# Antibody Fv changes against a restriction endonuclease

The binder, an antibody Fv, covers a mostly helical surface on a restriction endonuclease from unclassified Eubacteriales. Helices from both ends of the target sequence meet nearby loops here, presenting a mix of charged and hydrophobic side chains.

Target sequence: MDGREFERFCAMLLQKNGFTKVQLTQASGDQGVDILAEKGGVQYAIQCKCYSSDLGNTPVQEVNAGRMIYGRHVGVVMTNRYFTRGAKEAAAQTNVLLWDRDTMKDFMRNI

Starting binder: VH: EVQLQQSGPELVKPGASVKMSCKASGYTITDKYSHWVKQKPGQGLEWIGYINLDNGNTKYNEKFKGKATLTSDKSSSTAYMELSSLTSEDSAVYYCARGFDFEYWGQGTLVTVSA VL: DIVMTQSPATLSVTPGDRVSLSCRASQSIFDFIHWYRQKSHESPRLLIKYADELESGIPSRFSGSGSGSDFTLSINSVEPEDVGVYYCQNRMQLPITFGSGTKLEIK

Here is the predicted structure of the unmutated complex.
Amino acid sequence: MDGREFERFCAMLLQKNGFTKVQLTQASGDQGVDILAEKGGVQYAIQCKCYSSDLGNTPVQEVNAGRMIYGRHVGVVMTNRYFTRGAKEAAAQTNVLLWDRDTMKDFMRNI
Amino acid sequence: EVQLQQSGPELVKPGASVKMSCKASGYTITDKYSHWVKQKPGQGLEWIGYINLDNGNTKYNEKFKGKATLTSDKSSSTAYMELSSLTSEDSAVYYCARGFDFEYWGQGTLVTVSA
Amino acid sequence: DIVMTQSPATLSVTPGDRVSLSCRASQSIFDFIHWYRQKSHESPRLLIKYADELESGIPSRFSGSGSGSDFTLSINSVEPEDVGVYYCQNRMQLPITFGSGTKLEIK
């Protein structure tokens, strides 16, 4: 229920960090993708998760599928939390980056 | 062990300016954010702004634009704040805090504005 | 500006009590909230980052919880050294804002 506000916050962070063509997808995370963005010629499909606990491998699998549907180079799971070992292992087998709380802190340094 | 040493207390007249300092020493600090916080006697905390010692970038609370000016000397790991056109409302303790998350705090600089 | 509202203003407790201090943000700040303690005649000290992340060197009796706009700092067994004023702080957006504080007293 707080996911749409979190997605807007993440979109703003990306804009402040040099990403262009930042677009929110349709409500409810269309095809596991909440944000489309570009930086340095790389096209990103991003899923945003505002959870109360660490994220497992399911969001990684979802955004990788959504990345392919949107024809993007790289998938991303972006969260205010951390990732489990299983999530990290799943991401290592795919074109999915994991942007955890530490990454979000780095983005927040530019606002 | 990280220590932030702030400059000593200032007794100044209305209309004057004061410049205070905050120097980091001891254990190595890699985070370059220097925040400034005002606390009037018996009252809460007000964020004034920050300066990034690496690039000199500043952000100010709008309430303090024109009142406070933040500068720094990267080589000495020292941040400075100048308060201008002082009034009795500026009488307060001014803290510096280092780190993006306010991890380290100085001891405060007392500024007293008295006719 | 995001207004941070703390309650109660003053809390008088006996050593060993479990206490909870409340902080409400005027809009969602997700979990981007920090908590500080300021002892008499001292500078503030960071206790909790990002709602629930305990700062290094802070005793484990301190904990934080909440998300969105409602947050709690808990001390599971108050000690005499815990007296002071506790502040919450918005870390989601500028300007950075603090609550008005909760004074914790031993009685």

Every structure and outcome here is a model's prediction, with no experiment behind it. Numbering is sequential along each chain. Binder residues are marked heavy or light, and unmarked residues belong to the target. Each round is compared with the reference, the best design so far.

## Round 1: heavy Y33E, heavy N57K, heavy F100W, light L94F

Heavy Y33 lies against target R109 and hydrogen-bonds to its backbone, while heavy F100 rests on M108 and R109. Heavy N57 has no stable contact, and light L94 grazes I111. On a quick pass, these changes seem to help predicted binding greatly, and the variant becomes the reference.

Heavy E33 now forms a salt bridge with R109, heavy K57 bonds to that residue's backbone, and heavy W100 extends to K105. Light F94 settles on I111, whose backbone gains a bond from heavy K59. Charge pairing and broader aromatic surfaces probably contribute, though no change is isolated.

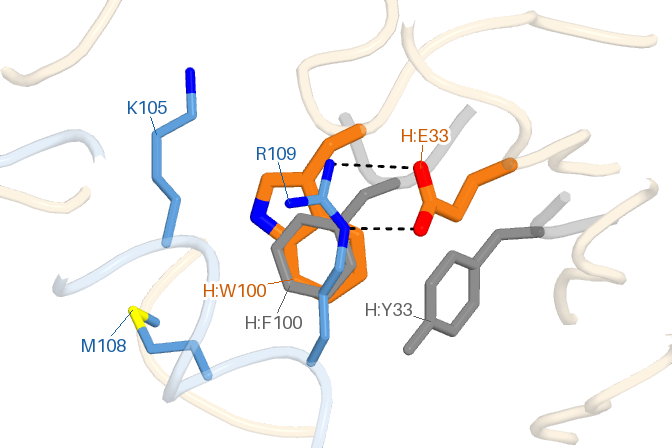
Heavy F100W and heavy Y33E, with old side chains gray, new ones orange, and target K105, M108 and R109 blue. Dashes in these pictures mark polar contacts in a single prediction; the text goes by what most predictions agree on, which may be fewer bonds.

## Round 2: light D52Q

Light D52, in CDR-L2, forms a salt bridge with R81. If this change were made, binding would be expected to improve, so it is carried forward.

Light Q52 only brushes R81, while light D31 switches its salt bridge from R101 to R81 and heavy D31 gains one with K105. Thinning a cluster of acids may let the remaining ones pair better.

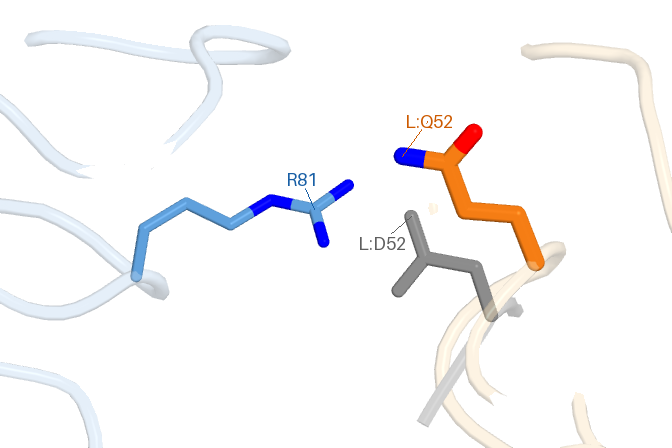
Light D52Q beside target R81.

## Round 3: heavy D31E, light S28L, light Y50F, light R91P

Heavy D31 pairs with K105 and R109, and light Y50 rests on N80 and R101. Light S28 skims E5 and Y51, as light R91 does M108. Predicted binding after these changes is much weaker, and the reference stays.

The model cannot place the variant reliably. Proline might distort CDR-L3, but there are no dependable contacts to check.

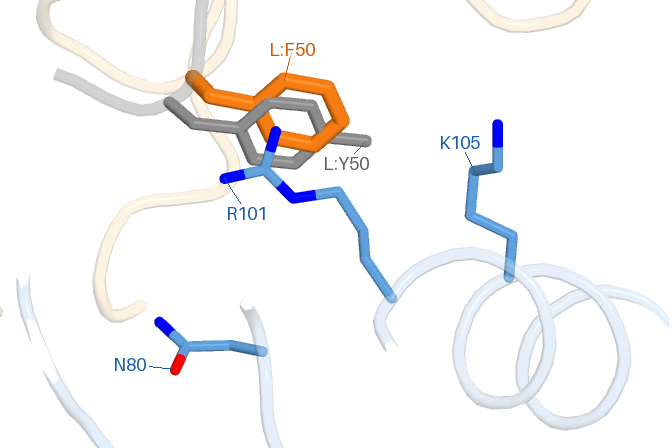
Light Y50F with target N80, R101 and K105.

## Round 4: heavy E33H, light Y50F, light E53R, light F94I

Heavy E33 pairs with R109, and light E53 with R81 and R101. Light Y50 touches N80 and R101, and light F94 covers I111. Per the model, this set probably impairs recognition severely, so it is dropped.

No trustworthy pose emerges. A plausible cause is the loss of acids facing target arginines, especially as light R53 brings a like charge.

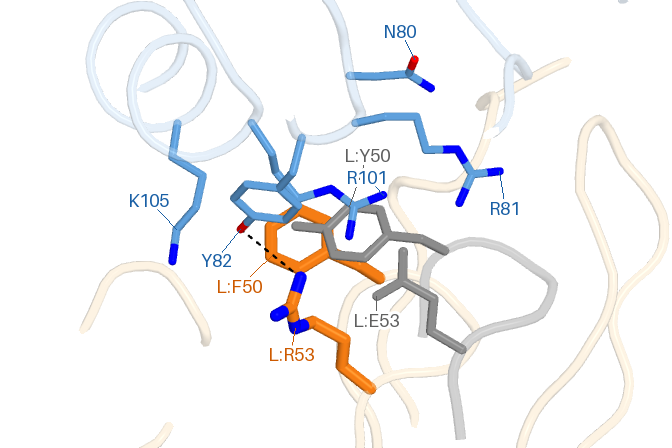
Light Y50F and light E53R near target N80, R81 and R101.

## Round 5: heavy E33D, heavy Y50V, heavy K57N, light F94Y

Heavy E33 pairs with R109, which heavy Y50 grazes. Heavy K57 bonds to the R109 backbone and N110, and light F94 sits on I111. Introduced together, these changes lower the computed affinity and are not kept.

Heavy D33 retains the salt bridge, but heavy V50 and heavy N57 lose contact, and light Y94 merely skims M108 and I111. Heavy K59 also releases I111, suggesting a looser hold on the target's C-terminal end.

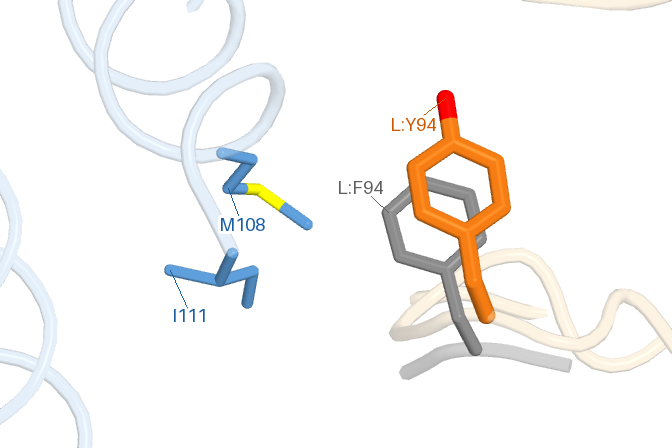
Light F94Y beside target M108 and I111.

## Round 6: heavy K57E, light D31E, light M92F

Heavy K57 bonds to R109 and N110, and light M92 leans on F9. Light D31 touches Y51, bonds to N80 and pairs with R81. For this set, modelled binding is far lower, and the reference stands.

The pose is uncertain. Glutamate cannot donate the hydrogen bond that lysine offers a backbone carbonyl, and phenylalanine may crowd F9.

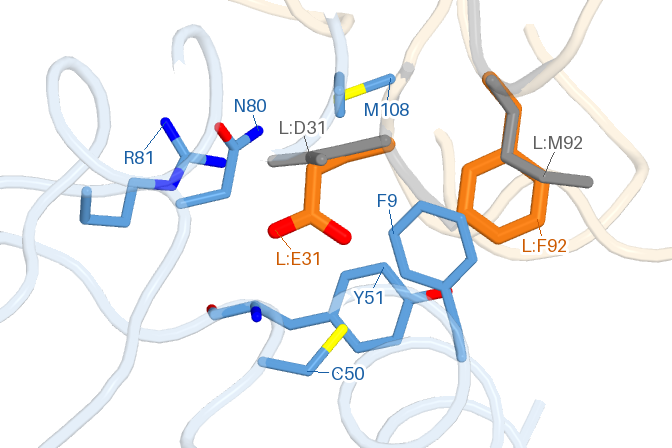
Light M92F and light D31E, overlaid on the reference pose, near target F9, Y51, N80 and R81.

## Round 7: light S28N

Light S28, in CDR-L1, brushes E5 and Y51. At a quick pass, the change seems binding-neutral in the model, so serine stays.

Light N28 hydrogen-bonds to D2 and E5. Such bonds may do little more than replace bonds to water.

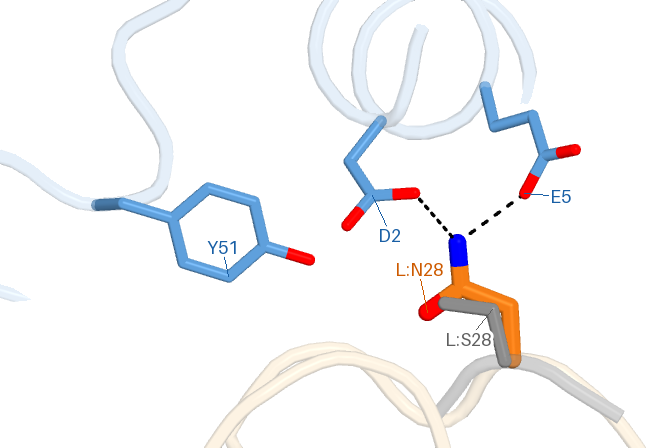
Light S28N with target D2, E5 and Y51.

## Round 8: heavy F102M, light M92V, light Q93G

Light M92 rests on F9, while heavy F102 and light Q93 have no lasting target contact. If these changes were made, predicted binding would improve, and this variant becomes the reference.

Light V92 still meets F9, the other changed residues stay off the target, and light D31 loses its bond to N80. The contacts do not explain the gain, which might come from loop shape.

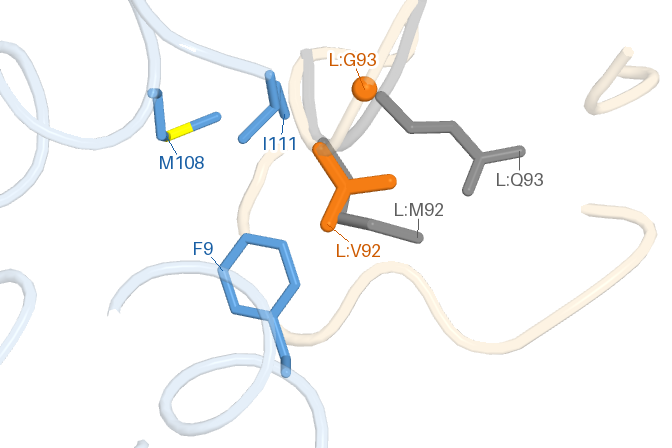
Light M92V and light Q93G near target F9, M108 and I111.

## Round 9: heavy D101N, light F30H, light F32Y, light F94Y

Heavy D101 pairs with K105, and light F30 nestles among E5, F6, F9, C50 and Y51. Light F32 meets N80 and M108, and light F94 meets I111. Binding afterward is predicted to be much weaker, and the set is discarded.

Heavy N101 loses the salt bridge, light Y32 trades N80 for F9, and light Y94 loosens from I111. Light H30 bonds to E5 but leaves Y51. The new hydrogen bonds apparently cannot repay the lost charge pairing and hydrophobic contact.

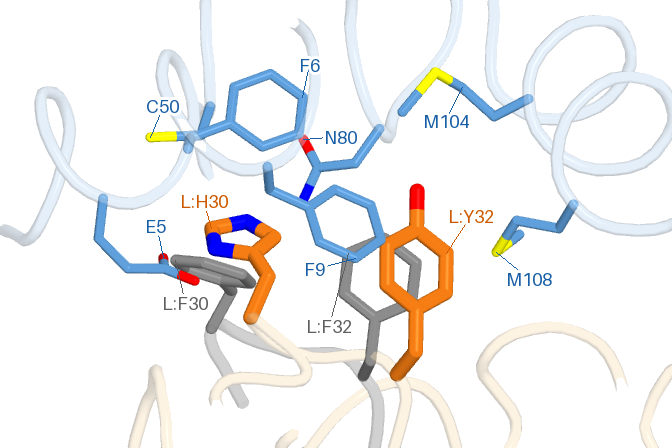
Light F30H and light F32Y among target E5, F6, F9, C50 and M108.

## Round 10: heavy I29L, heavy E33H, light G93L, light F94L

Heavy E33 pairs with R109 and light F94 covers I111, while heavy I29 and light G93 lack stable target contacts. Per the model, recognition probably suffers greatly, so the reference holds.

Heavy H33 bonds to the R109 backbone without a salt bridge. Light L94 keeps I111, and light L93 grazes M12 and I111. Heavy K59 loses its I111 bond and nears the like-charged K16, so poorer electrostatics may contribute.

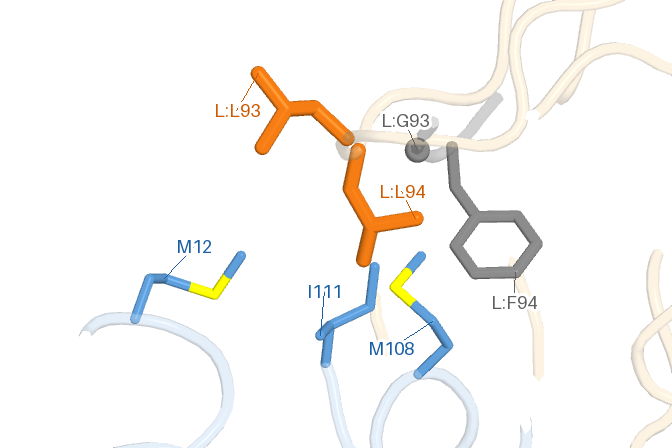
Light F94L and light G93L with target M12, M108 and I111.

## Round 11: heavy D31L, light S28G, light D31S, light F32H

Heavy D31 pairs with K105 and R109, and light S28 now bonds to D2. Light D31 skims Y51 and N80, and light F32 lies against N80 and M108. Introduced into the binder, the changes sharply reduce expected affinity and are left behind.

The pose shifts. Heavy L31 and light G28 disengage, light S31 bonds to the M1 backbone, and light H32 meets F9. Heavy K32 approaches R109, so repulsion may compound the lost salt bridges.

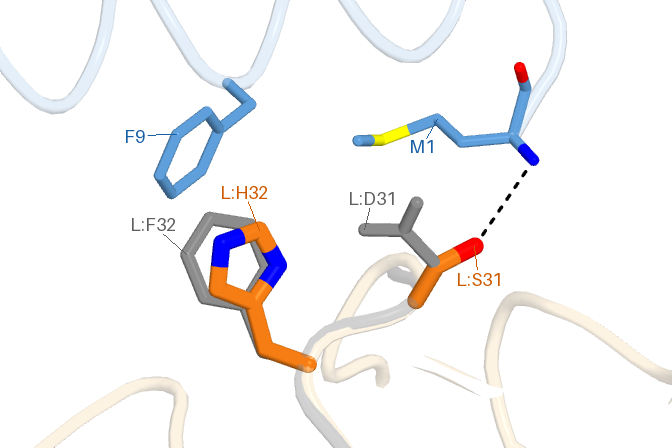
Light F32H and light D31S near target M1 and F9, with the reference overlaid on the variant's pose.

## Round 12: light F94Y

Light F94, in CDR-L3, rests on I111. For this change, predicted binding is lower, and phenylalanine stays.

Light Y94 still touches I111, so the contacts offer no explanation. The added hydroxyl may be costly to bury beside an aliphatic side chain.

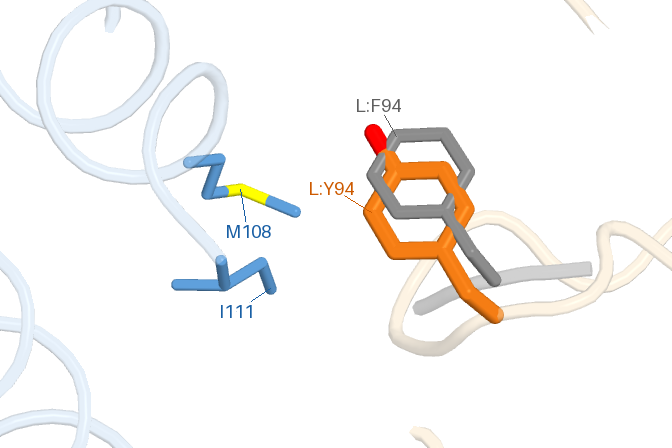
Light F94Y with target M108 and I111.

## Round 13: light S28Q, light D31Q, light E53W

Light S28 bonds to D2, light D31 brushes Y51 and N80, and light E53 bridges R81 and R101. A quick pass suggests that these changes badly hurt modelled binding, and none is kept.

The variant finds no reliable placement. Replacing the acid between the arginines with a bulky neutral ring is a likely cause, though it is not tested alone.

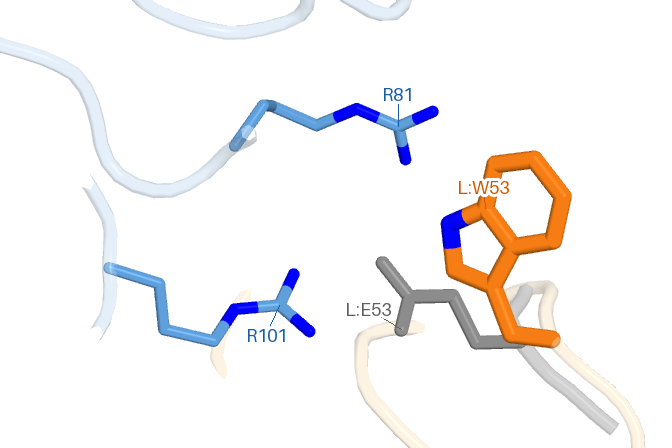
Light E53W, overlaid on the reference pose, beside target R81 and R101.

## Round 14: light V92W

Light V92 sits against F9. If this change were made, binding would be expected to fall steeply, so valine remains.

Light W92 still contacts F9, but light S28 loses its bond to D2. The large ring may push neighbouring loops out of position, although the contacts reveal little for so large a drop.

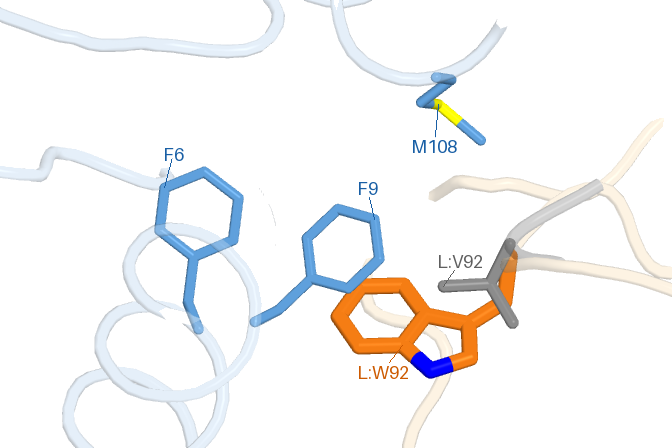
Light V92W among target F6, F9 and M108.

## Round 15: heavy W100F, light F32A, light E53A

Heavy W100 spans K105, M108 and R109. Light F32 meets N80 and M108, and light E53 pairs with R81 and R101. Computed binding after these changes is far weaker, leaving the reference in place.

Heavy F100 keeps the same partners, whereas both alanines lose the target. The truncations therefore seem the likelier cause, even though light D31 picks up N80 and R101.

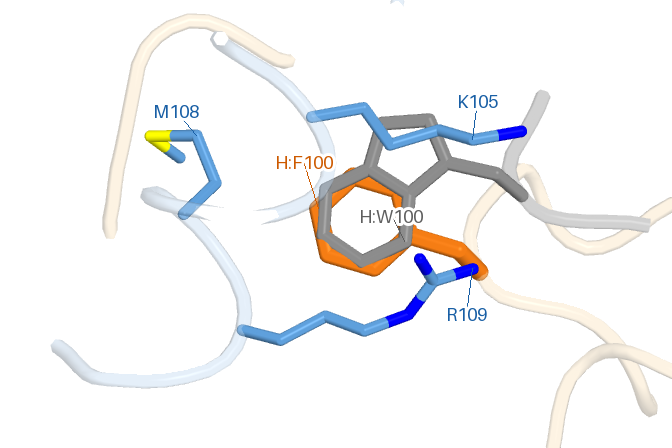
Heavy W100F against target K105, M108 and R109.

## Round 16: heavy K57D, heavy K59Y, light F94M

In CDR-H2, heavy K57 bonds to the R109 backbone and N110, and heavy K59 to the I111 backbone. Light F94 also contacts I111. Per the model, the set probably damages recognition severely, and it is dropped.

No dependable pose results. The target's C-terminal end plausibly favors positively charged hydrogen-bond donors, which these changes remove.

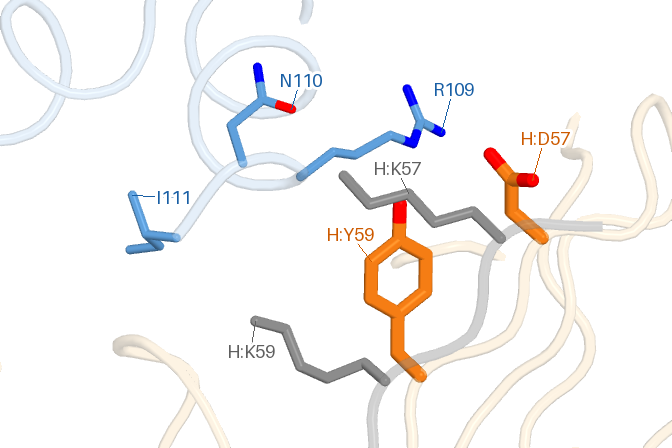
Heavy K57D and heavy K59Y near target R109, N110 and I111.

## What the predictions favor

The best design is the round 8 variant, predicted to bind far better than the start, with a confidently modelled interface. It carries Y33E, N57K, F100W and F102M on the heavy chain, and D52Q, M92V, Q93G and L94F on the light chain.

Final binder: VH: EVQLQQSGPELVKPGASVKMSCKASGYTITDKESHWVKQKPGQGLEWIGYINLDNGKTKYNEKFKGKATLTSDKSSSTAYMELSSLTSEDSAVYYCARGWDMEYWGQGTLVTVSA VL: DIVMTQSPATLSVTPGDRVSLSCRASQSIFDFIHWYRQKSHESPRLLIKYAQELESGIPSRFSGSGSGSDFTLSINSVEPEDVGVYYCQNRVGFPITFGSGTKLEIK

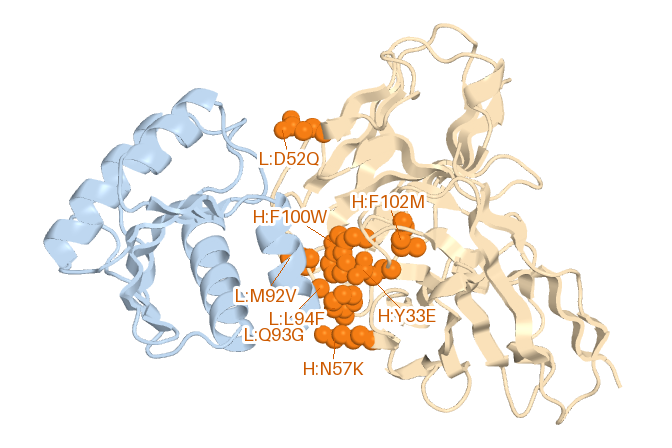
The final complex, with the target pale blue, the binder pale orange, and side chains that differ from the start as orange spheres.

The predictions favor acids facing the target's basic residues: heavy D31, heavy E33 and heavy D101 around K105 and R109, and light E53 at R81 and R101. Neutral light Q52 nevertheless outperforms aspartate. Heavy K57 and heavy K59 supply hydrogen-bond donors to the C-terminal backbone.

Aromatic rings carry much of the packing, with heavy W100 and light F32 on M108, light F30 around F6 and F9, light Y50 on N80 and R101, and light F94 on I111. Compact light V92 suits the space beside F9.

Single changes argue against tryptophan at light 92 and tyrosine at light 94. Grouped changes argue, less specifically, against removing the paired acids, making heavy 57 acidic, or replacing the CDR-L1 phenylalanines with small or more polar side chains.